The target is the DUF2294 domain-containing protein from Patulibacter.

Target sequence: MPDRPHVPQQEISNRIAQLYKTRLGRGPTKVSTTIVGDLVVCVLEDTDTPFEETLLGLGAQDLVQEARSRFQLECTPELVAIVERATGRSVRVHVPGYRASLDAATEVFLLQDDALVGGPGVG

Starting minibinder sequence: SEEIDRIVAEVERRLEALVTGPEPSVIGYLRIVNQSAEEFDLTDPELLERVLPVIHRELKRLP

Co-folded model of the target and the binder:
Amino acid sequence: MPDRPHVPQQEISNRIAQLYKTRLGRGPTKVSTTIVGDLVVCVLEDTDTPFEETLLGLGAQDLVQEARSRFQLECTPELVAIVERATGRSVRVHVPGYRASLDAATEVFLLQDDALVGGPGVG
Amino acid sequence: SEEIDRIVAEVERRLEALVTGPEPSVIGYLRIVNQSAEEFDLTDPELLERVLPVIHRELKRLP
Repeated sequence: MPDRPHVPQQEISNRIAQLYKTRLGRGPTKVSTTIVGDLVVCVLEDTDTPFEETLLGLGAQDLVQEARSRFQLECTPELVAIVERATGRSVRVHVPGYRASLDAATEVFLLQDDALVGGPGVG
Repeated sequence: SEEIDRIVAEVERRLEALVTGPEPSVIGYLRIVNQSAEEFDLTDPELLERVLPVIHRELKRLP
């Protein structure tokens, strides 16, 4: 059984999980990646750190929500690079999502239409 | 207590240095917060009550 599939969904899931582990200190327990046409949707489960869990227990959801939403935006270059590497296609838009009360995060990407990026073909 | 005051001041110093430094970032902020939480056991309720306002204020100051 191949351990290096050329399945971009699995590569994206694995690399996003590792990015979260590196940048937050804990990775999600599950990442599910779906690609349909130009849309890439990643759902990340159980990303809260122990300190974030404590803050949520105290009702400090707004603090955790703001910090994590900004974290995802700061991670945009690295997240985009992961998707572009795995798919071989350019990312046009990155739309992060996070809901502290549900311990769920999303990373959504709209890919460039390949026809629009006909690119530097020199004739 | 004096130990609580010292810990809160140290967390504040670390966050101030990041926020006013050359490369402020929320990634750096979260790194400091999570590392400090483990180092000082900031989940202790007395510490947390005192440090939470600092953590919240410094997040708002990030550019």

All structures and binding outcomes described here are computational predictions, and none has been measured.

## Step 1: binder positions 31 and 56

With p.Arg31Pro + p.His56Arg, predicted binding to the target drops. In the starting design, which remains the template, Arg31 has no lasting contact and His56 rests against target Leu63. The variant cannot be placed reliably on the target. Proline may disrupt the binder's second helix, since it lacks a backbone amide hydrogen, but this step does not separate the mutations.

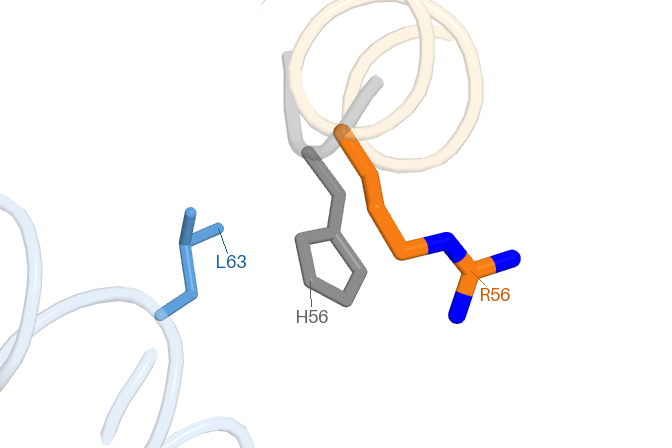
The p.His56Arg mutation is overlaid on the template's pose near target Leu63, with the old side chain gray, the new one orange and the target blue. Each close-up shows one of several predicted models, with close polar atoms joined by dashes; the text counts only contacts that most of the models share.

## Step 2: binder positions 29 and 62

If p.Tyr29Gln + p.Leu62Ala is made, binding is likely to be much poorer. Binder Tyr29 only grazes target Leu63 and Ala67, while the backbone of binder Leu62 hydrogen-bonds to target Arg70. The variant has no dependable binding mode, which these modest contacts hardly explain. The lost bulk may support the binder's own fold.

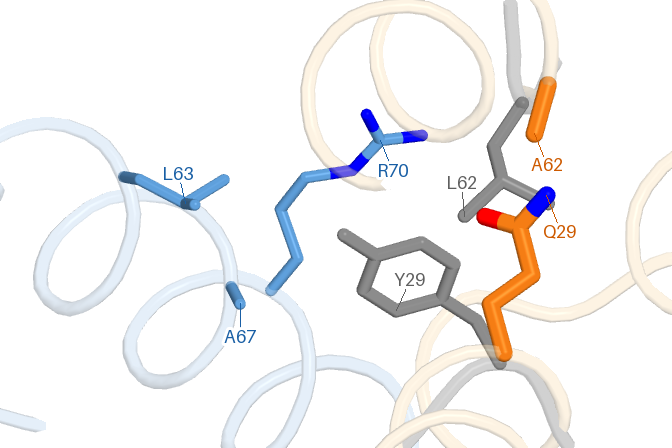
The p.Tyr29Gln + p.Leu62Ala variant is overlaid on the template's pose beside target Leu63, Ala67 and Arg70.

## Step 3: binder position 42

Carrying p.Leu42Thr, the modelled complex appears far more stable than the template. This loop residue lies against target Phe51 both before and after. Elsewhere, binder Ile55 gains contact with target Leu55, and binder Thr43 leaves target Thr54. The smaller, more polar threonine may let the adjoining third helix settle better onto the hydrophobic surface. This variant becomes the template.

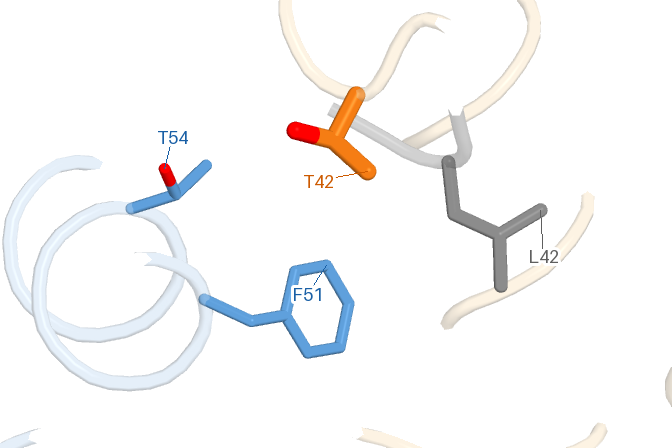
The p.Leu42Thr mutation is shown with target Phe51 and Thr54.

## Step 4: binder position 26

When p.Val26Ile is tried, computed binding falls sharply. Like valine, isoleucine nestles among target Ala67, Arg70, Phe71 and Glu74. However, the backbone hydrogen bonds from binder residues 26 and 27 to target Glu74 disappear, and binder Ile27 loses target Cys75. The extra carbon plausibly holds this part of the second helix too far from the carboxylate.

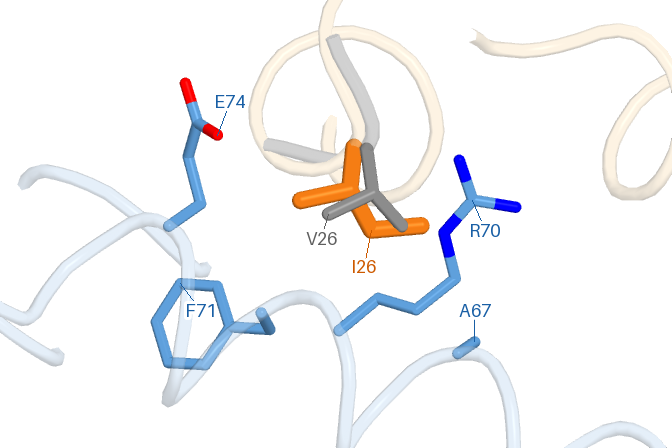
The p.Val26Ile mutation is shown among target Ala67, Arg70, Phe71 and Glu74.

## Step 5: binder positions 34 and 60

If the template takes p.Asn34Gln + p.Lys60Pro, much weaker binding is expected. Gln34 preserves the asparagine's hydrogen bond and packing with target Thr49. Pro60 gives up the lysine's packing and salt bridge with target Glu66 and merely brushes target Arg70. Distortion of the third helix by proline is a reasonable suspect, although the longer glutamine may also contribute.

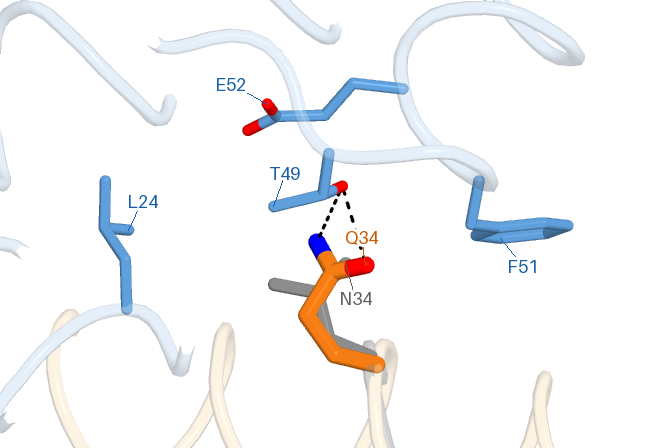
The p.Asn34Gln mutation is shown with target Leu24, Thr49, Phe51 and Glu52.

## Step 6: binder position 30

With p.Leu30Thr, the predicted complex looks less stable than the template. Leu30 reaches from the second helix to target Leu24, Ala67 and Phe71, of which threonine retains only Leu24. Binder Val26 also loses target Ala67. A hydroxyl-bearing side chain seems a poor match for this nonpolar patch.

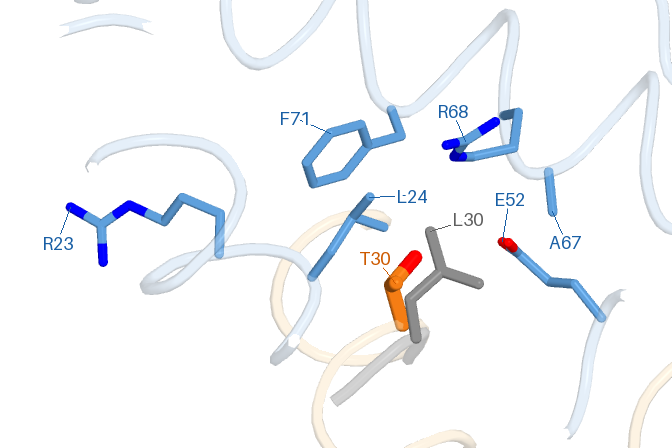
The p.Leu30Thr mutation is shown with target Arg23, Leu24, Glu52, Ala67, Arg68 and Phe71.

## Step 7: binder position 34

On introducing p.Asn34Leu, modelled binding drops steeply. Leucine still touches target Thr49 but cannot reproduce the amide's hydrogen bond. The binder shifts on the target, and its Ile55 parts from target Leu55. A polar side chain here may help fix the binder's orientation, because hydrogen bonds are more directional than hydrophobic packing.

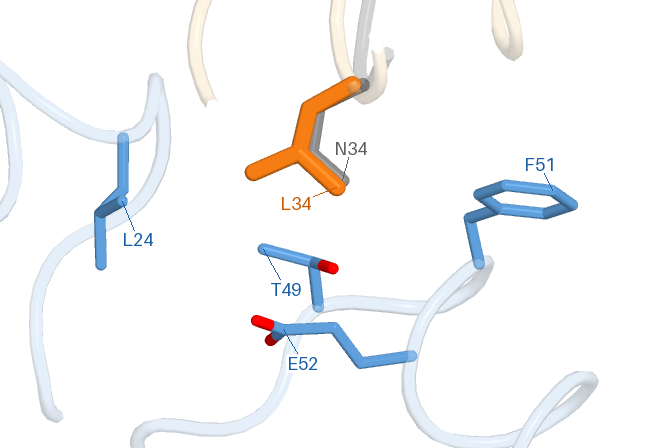
The p.Asn34Leu mutation is shown with target Leu24, Thr49, Phe51 and Glu52.

## Step 8: binder positions 48 and 60

If p.Leu48Val + p.Lys60Arg is made, predicted binding is comparable, and the template stays. Val48 covers target Phe51, Thr54 and Leu58, as leucine does. Arg60 keeps the positive charge but forms no persistent contact, so the salt bridge to target Glu66 is lost. Unless the mutations offset each other, that ion pair contributes little.

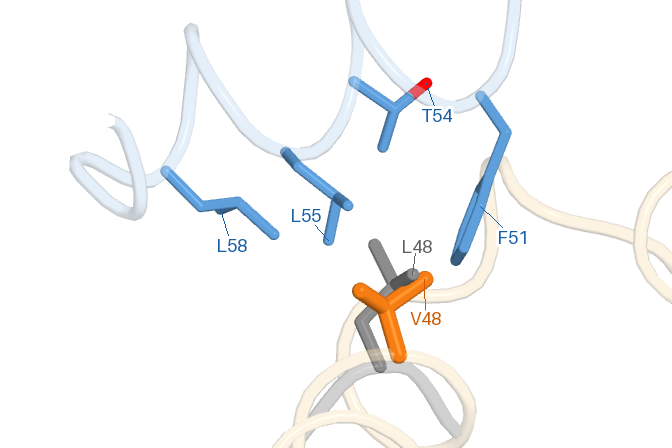
The p.Leu48Val mutation is shown against target Phe51, Thr54, Leu55 and Leu58.

## Step 9: binder positions 33 and 59

Carrying p.Val33Ala + p.Leu59Pro, the complex is predicted to be far less stable. In the template, Val33 meets target Phe51, while Leu59 lies against target Glu66 and Ala67 and hydrogen-bonds through its backbone to target Arg70. No credible bound arrangement emerges for the variant. Alanine offers less hydrophobic surface and proline can break the third helix, so either could be responsible.

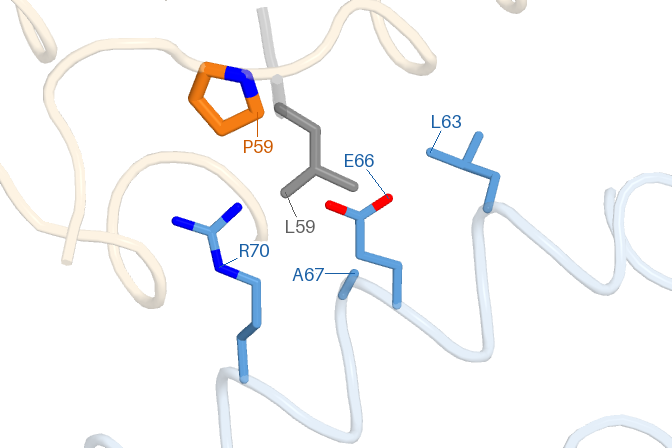
The p.Leu59Pro mutation is overlaid on the template's pose beside target Leu63, Glu66, Ala67 and Arg70.

## Step 10: binder position 59

With p.Leu59Trp, binding falls greatly, according to the model. Leucine's fit against target Glu66 and Ala67 gives way to a complex of uncertain geometry. The large, rigid indole probably cannot be accommodated where the binder's third helix meets the target's helix.

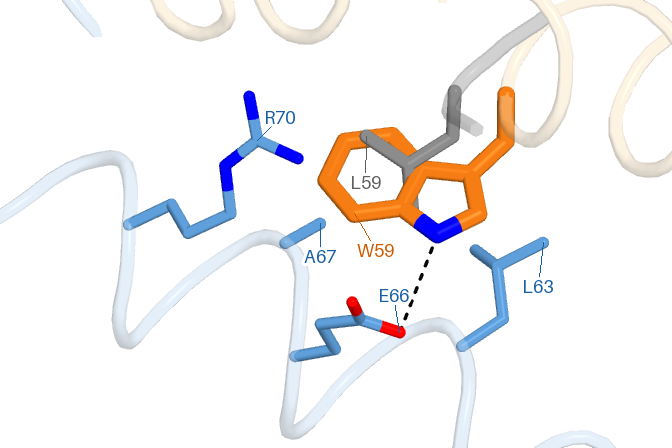
The p.Leu59Trp mutation is shown with target Leu63, Glu66, Ala67 and Arg70.

## Step 11: binder positions 60 and 63

If p.Lys60Arg + p.Pro63Ser is introduced, binding is expected to be similar, and neither mutation is kept. Arg60 again forfeits the salt bridge to target Glu66. At the binder's C terminus, Ser63 only skims target Arg70, to which the proline's backbone is hydrogen-bonded. Both interactions seem dispensable, perhaps because water competes for such polar groups.

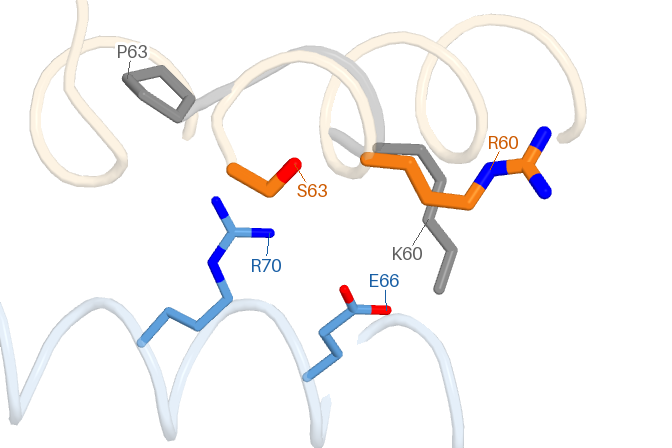
The p.Lys60Arg + p.Pro63Ser mutations are shown with target Glu66 and Arg70.

## Step 12: binder position 26

Bearing p.Val26Glu, the modelled complex appears far less stable than the template. Valine fits among target Ala67, Arg70, Phe71 and Glu74, whereas the variant finds no well-defined placement. Glutamate would presumably bury a charge beside target Phe71 and repel target Glu74. Together with step 4, this suggests a site selective for both size and polarity.

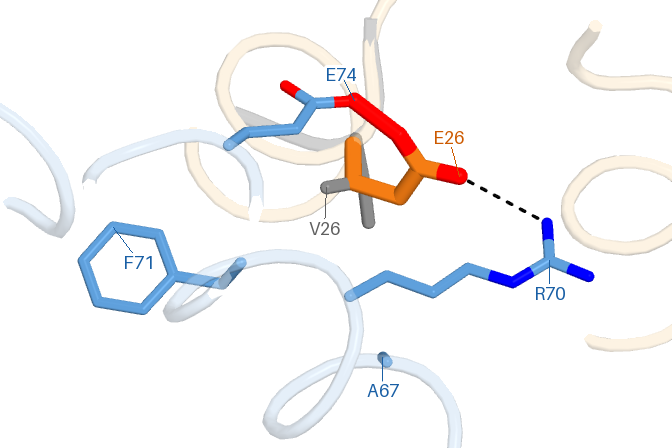
The p.Val26Glu mutation is shown among target Ala67, Arg70, Phe71 and Glu74.

## Step 13: binder positions 30 and 56

When p.Leu30Phe + p.His56Arg is tried, predicted binding rises, and the variant becomes the template. Phe30 keeps target Leu24, Ala67 and Phe71 and extends to target Arg68. Arg56 still leans on target Leu63 and adds a salt bridge to target Asp62. Binder Val26 loses target Ala67, and binder Asn34 loses its hydrogen bond and packing with target Thr49.

The broader ring, the new ion pair or both may supply the gain. Since Arg56 is tolerated here, Pro31 is the likelier cause of the drop in step 1.

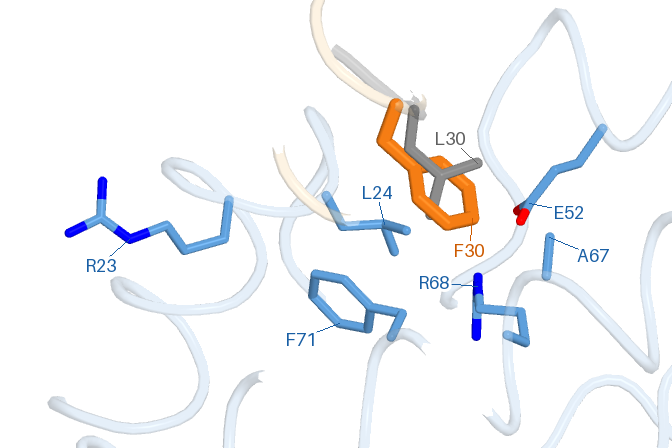
The p.Leu30Phe mutation is shown with target Arg23, Leu24, Glu52, Ala67, Arg68 and Phe71.

## Step 14: binder positions 52 and 59

If p.Leu52Phe + p.Leu59Ile is made, computed binding is much poorer. Phe52 keeps the leucine's contact with target Ala60 and adds target Leu63. Ile59 retains target Ala67 and the backbone bond to target Arg70 but loses target Glu66. The ring may crowd the interface, or the β-branched isoleucine may sit badly in the helix.

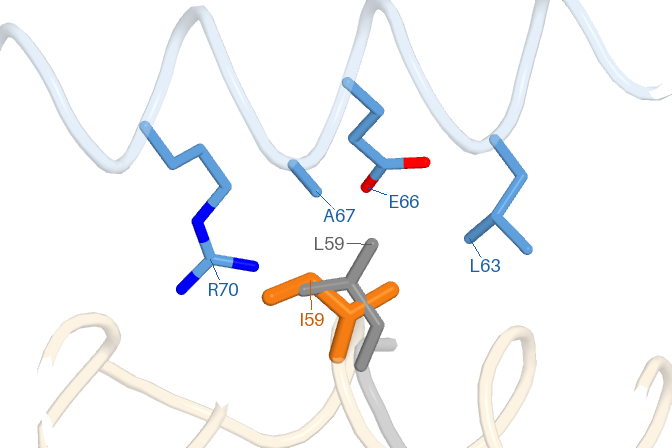
The p.Leu59Ile mutation is shown with target Leu63, Glu66, Ala67 and Arg70.

## Step 15: binder positions 30 and 62

Carrying p.Phe30Val + p.Leu62Phe, the predicted complex appears about as stable as the template, which is retained. Val30 makes only glancing contact with target Leu24, Glu52 and Ala67, but binder Asn34 regains its hydrogen bond and packing with target Thr49. Phe62 preserves the backbone bond to target Arg70. The restored contact or the new ring may compensate for the packing lost with Phe30.

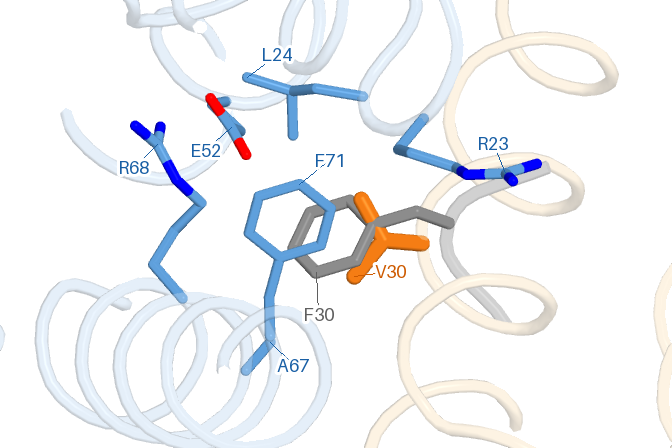
The p.Phe30Val mutation is shown with target Arg23, Leu24, Glu52, Ala67, Arg68 and Phe71.

## Step 16: binder position 37

With p.Ala37Tyr, modelled binding holds steady, and the template is unchanged. Tyrosine keeps the alanine's contact with target Phe51, reaches target Pro50 and hydrogen-bonds to target Thr54. Binder Thr42 meanwhile loses target Phe51, so the larger side chain may simply trade one interaction for another.

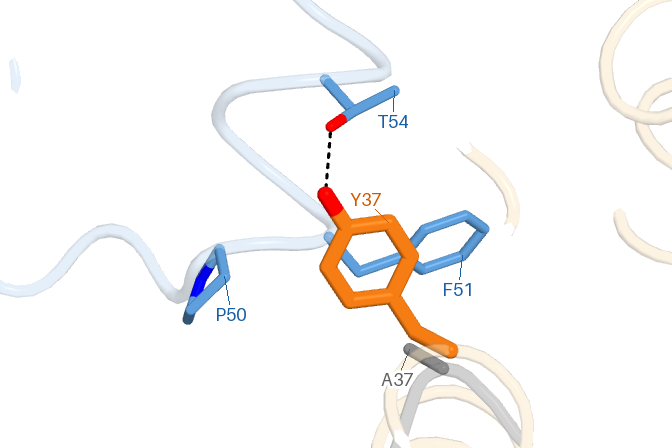
The p.Ala37Tyr mutation is shown with target Pro50, Phe51 and Thr54.

## Step 17: binder position 59

If p.Leu59Met is made, binding is expected to be far weaker. Methionine touches target Leu63, Ala67 and Arg70 and keeps the backbone bond, but leaves target Glu66. Binder Lys60 also loses its salt bridge, though steps 8 and 11 suggest that this costs little. The position more probably depends on leucine's particular branched shape.

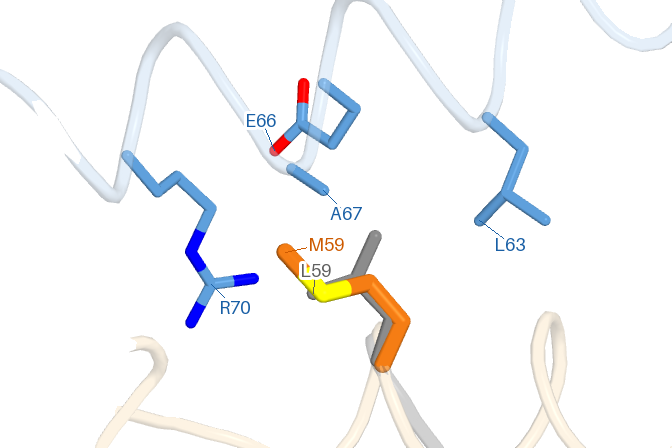
The p.Leu59Met mutation is shown with target Leu63, Glu66, Ala67 and Arg70.

## Step 18: binder position 45

Carrying p.Pro45Glu, the computed complex appears much less stable than the template. Pro45 has no sustained contact with the target and the variant cannot be positioned reliably, so contacts do not explain the result. Proline often suits the first turn of a helix, and here it may organize the start of the third.

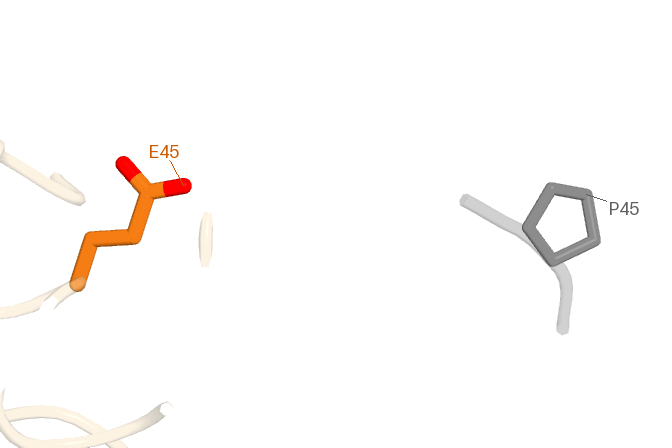
The p.Pro45Glu mutation is overlaid on the template's pose, with no target residue near enough to draw.

## The resulting design

The best design carries p.Leu30Phe + p.Leu42Thr + p.His56Arg and is predicted to bind far better than the starting minibinder.

Final sequence: SEEIDRIVAEVERRLEALVTGPEPSVIGYFRIVNQSAEEFDTTDPELLERVLPVIRRELKRLP

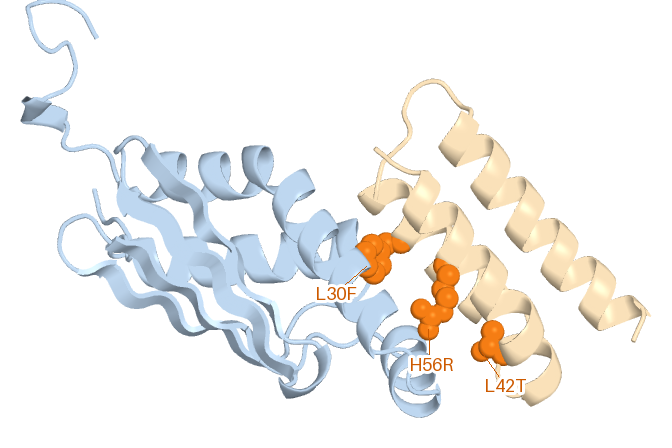
The whole final complex is shown with the target pale blue, the binder pale orange and the side chains that differ from the start as orange spheres.

## What this target wants from a binder

The predictions favor closely fitted nonpolar side chains on the binder's second and third helices. Near target Phe71, binder Val26 and Ile27 pack while their backbone bonds to target Glu74. Binder position 30 prefers a hydrophobic residue, with some latitude in size. Around target Phe51, binder Val33, Ala37, Leu48 and Ile55 supply the packing along with Thr42, the only mutation to give a predicted gain on its own. Binder position 59 favors leucine, as every variant replacing it fares much worse.

Among polar residues, the models favor binder Asn34, which in the final design hydrogen-bonds to the backbone of target Leu24. They also favor binder Arg56 opposite target Asp62, at least in combination with binder Phe30. The contacts of binder Lys60 and Pro63 appear to matter less.

The predictions argue against added bulk or negative charge at binder position 26, threonine at 30, leucine at 34, new prolines within the helices, and glutamate in place of Pro45.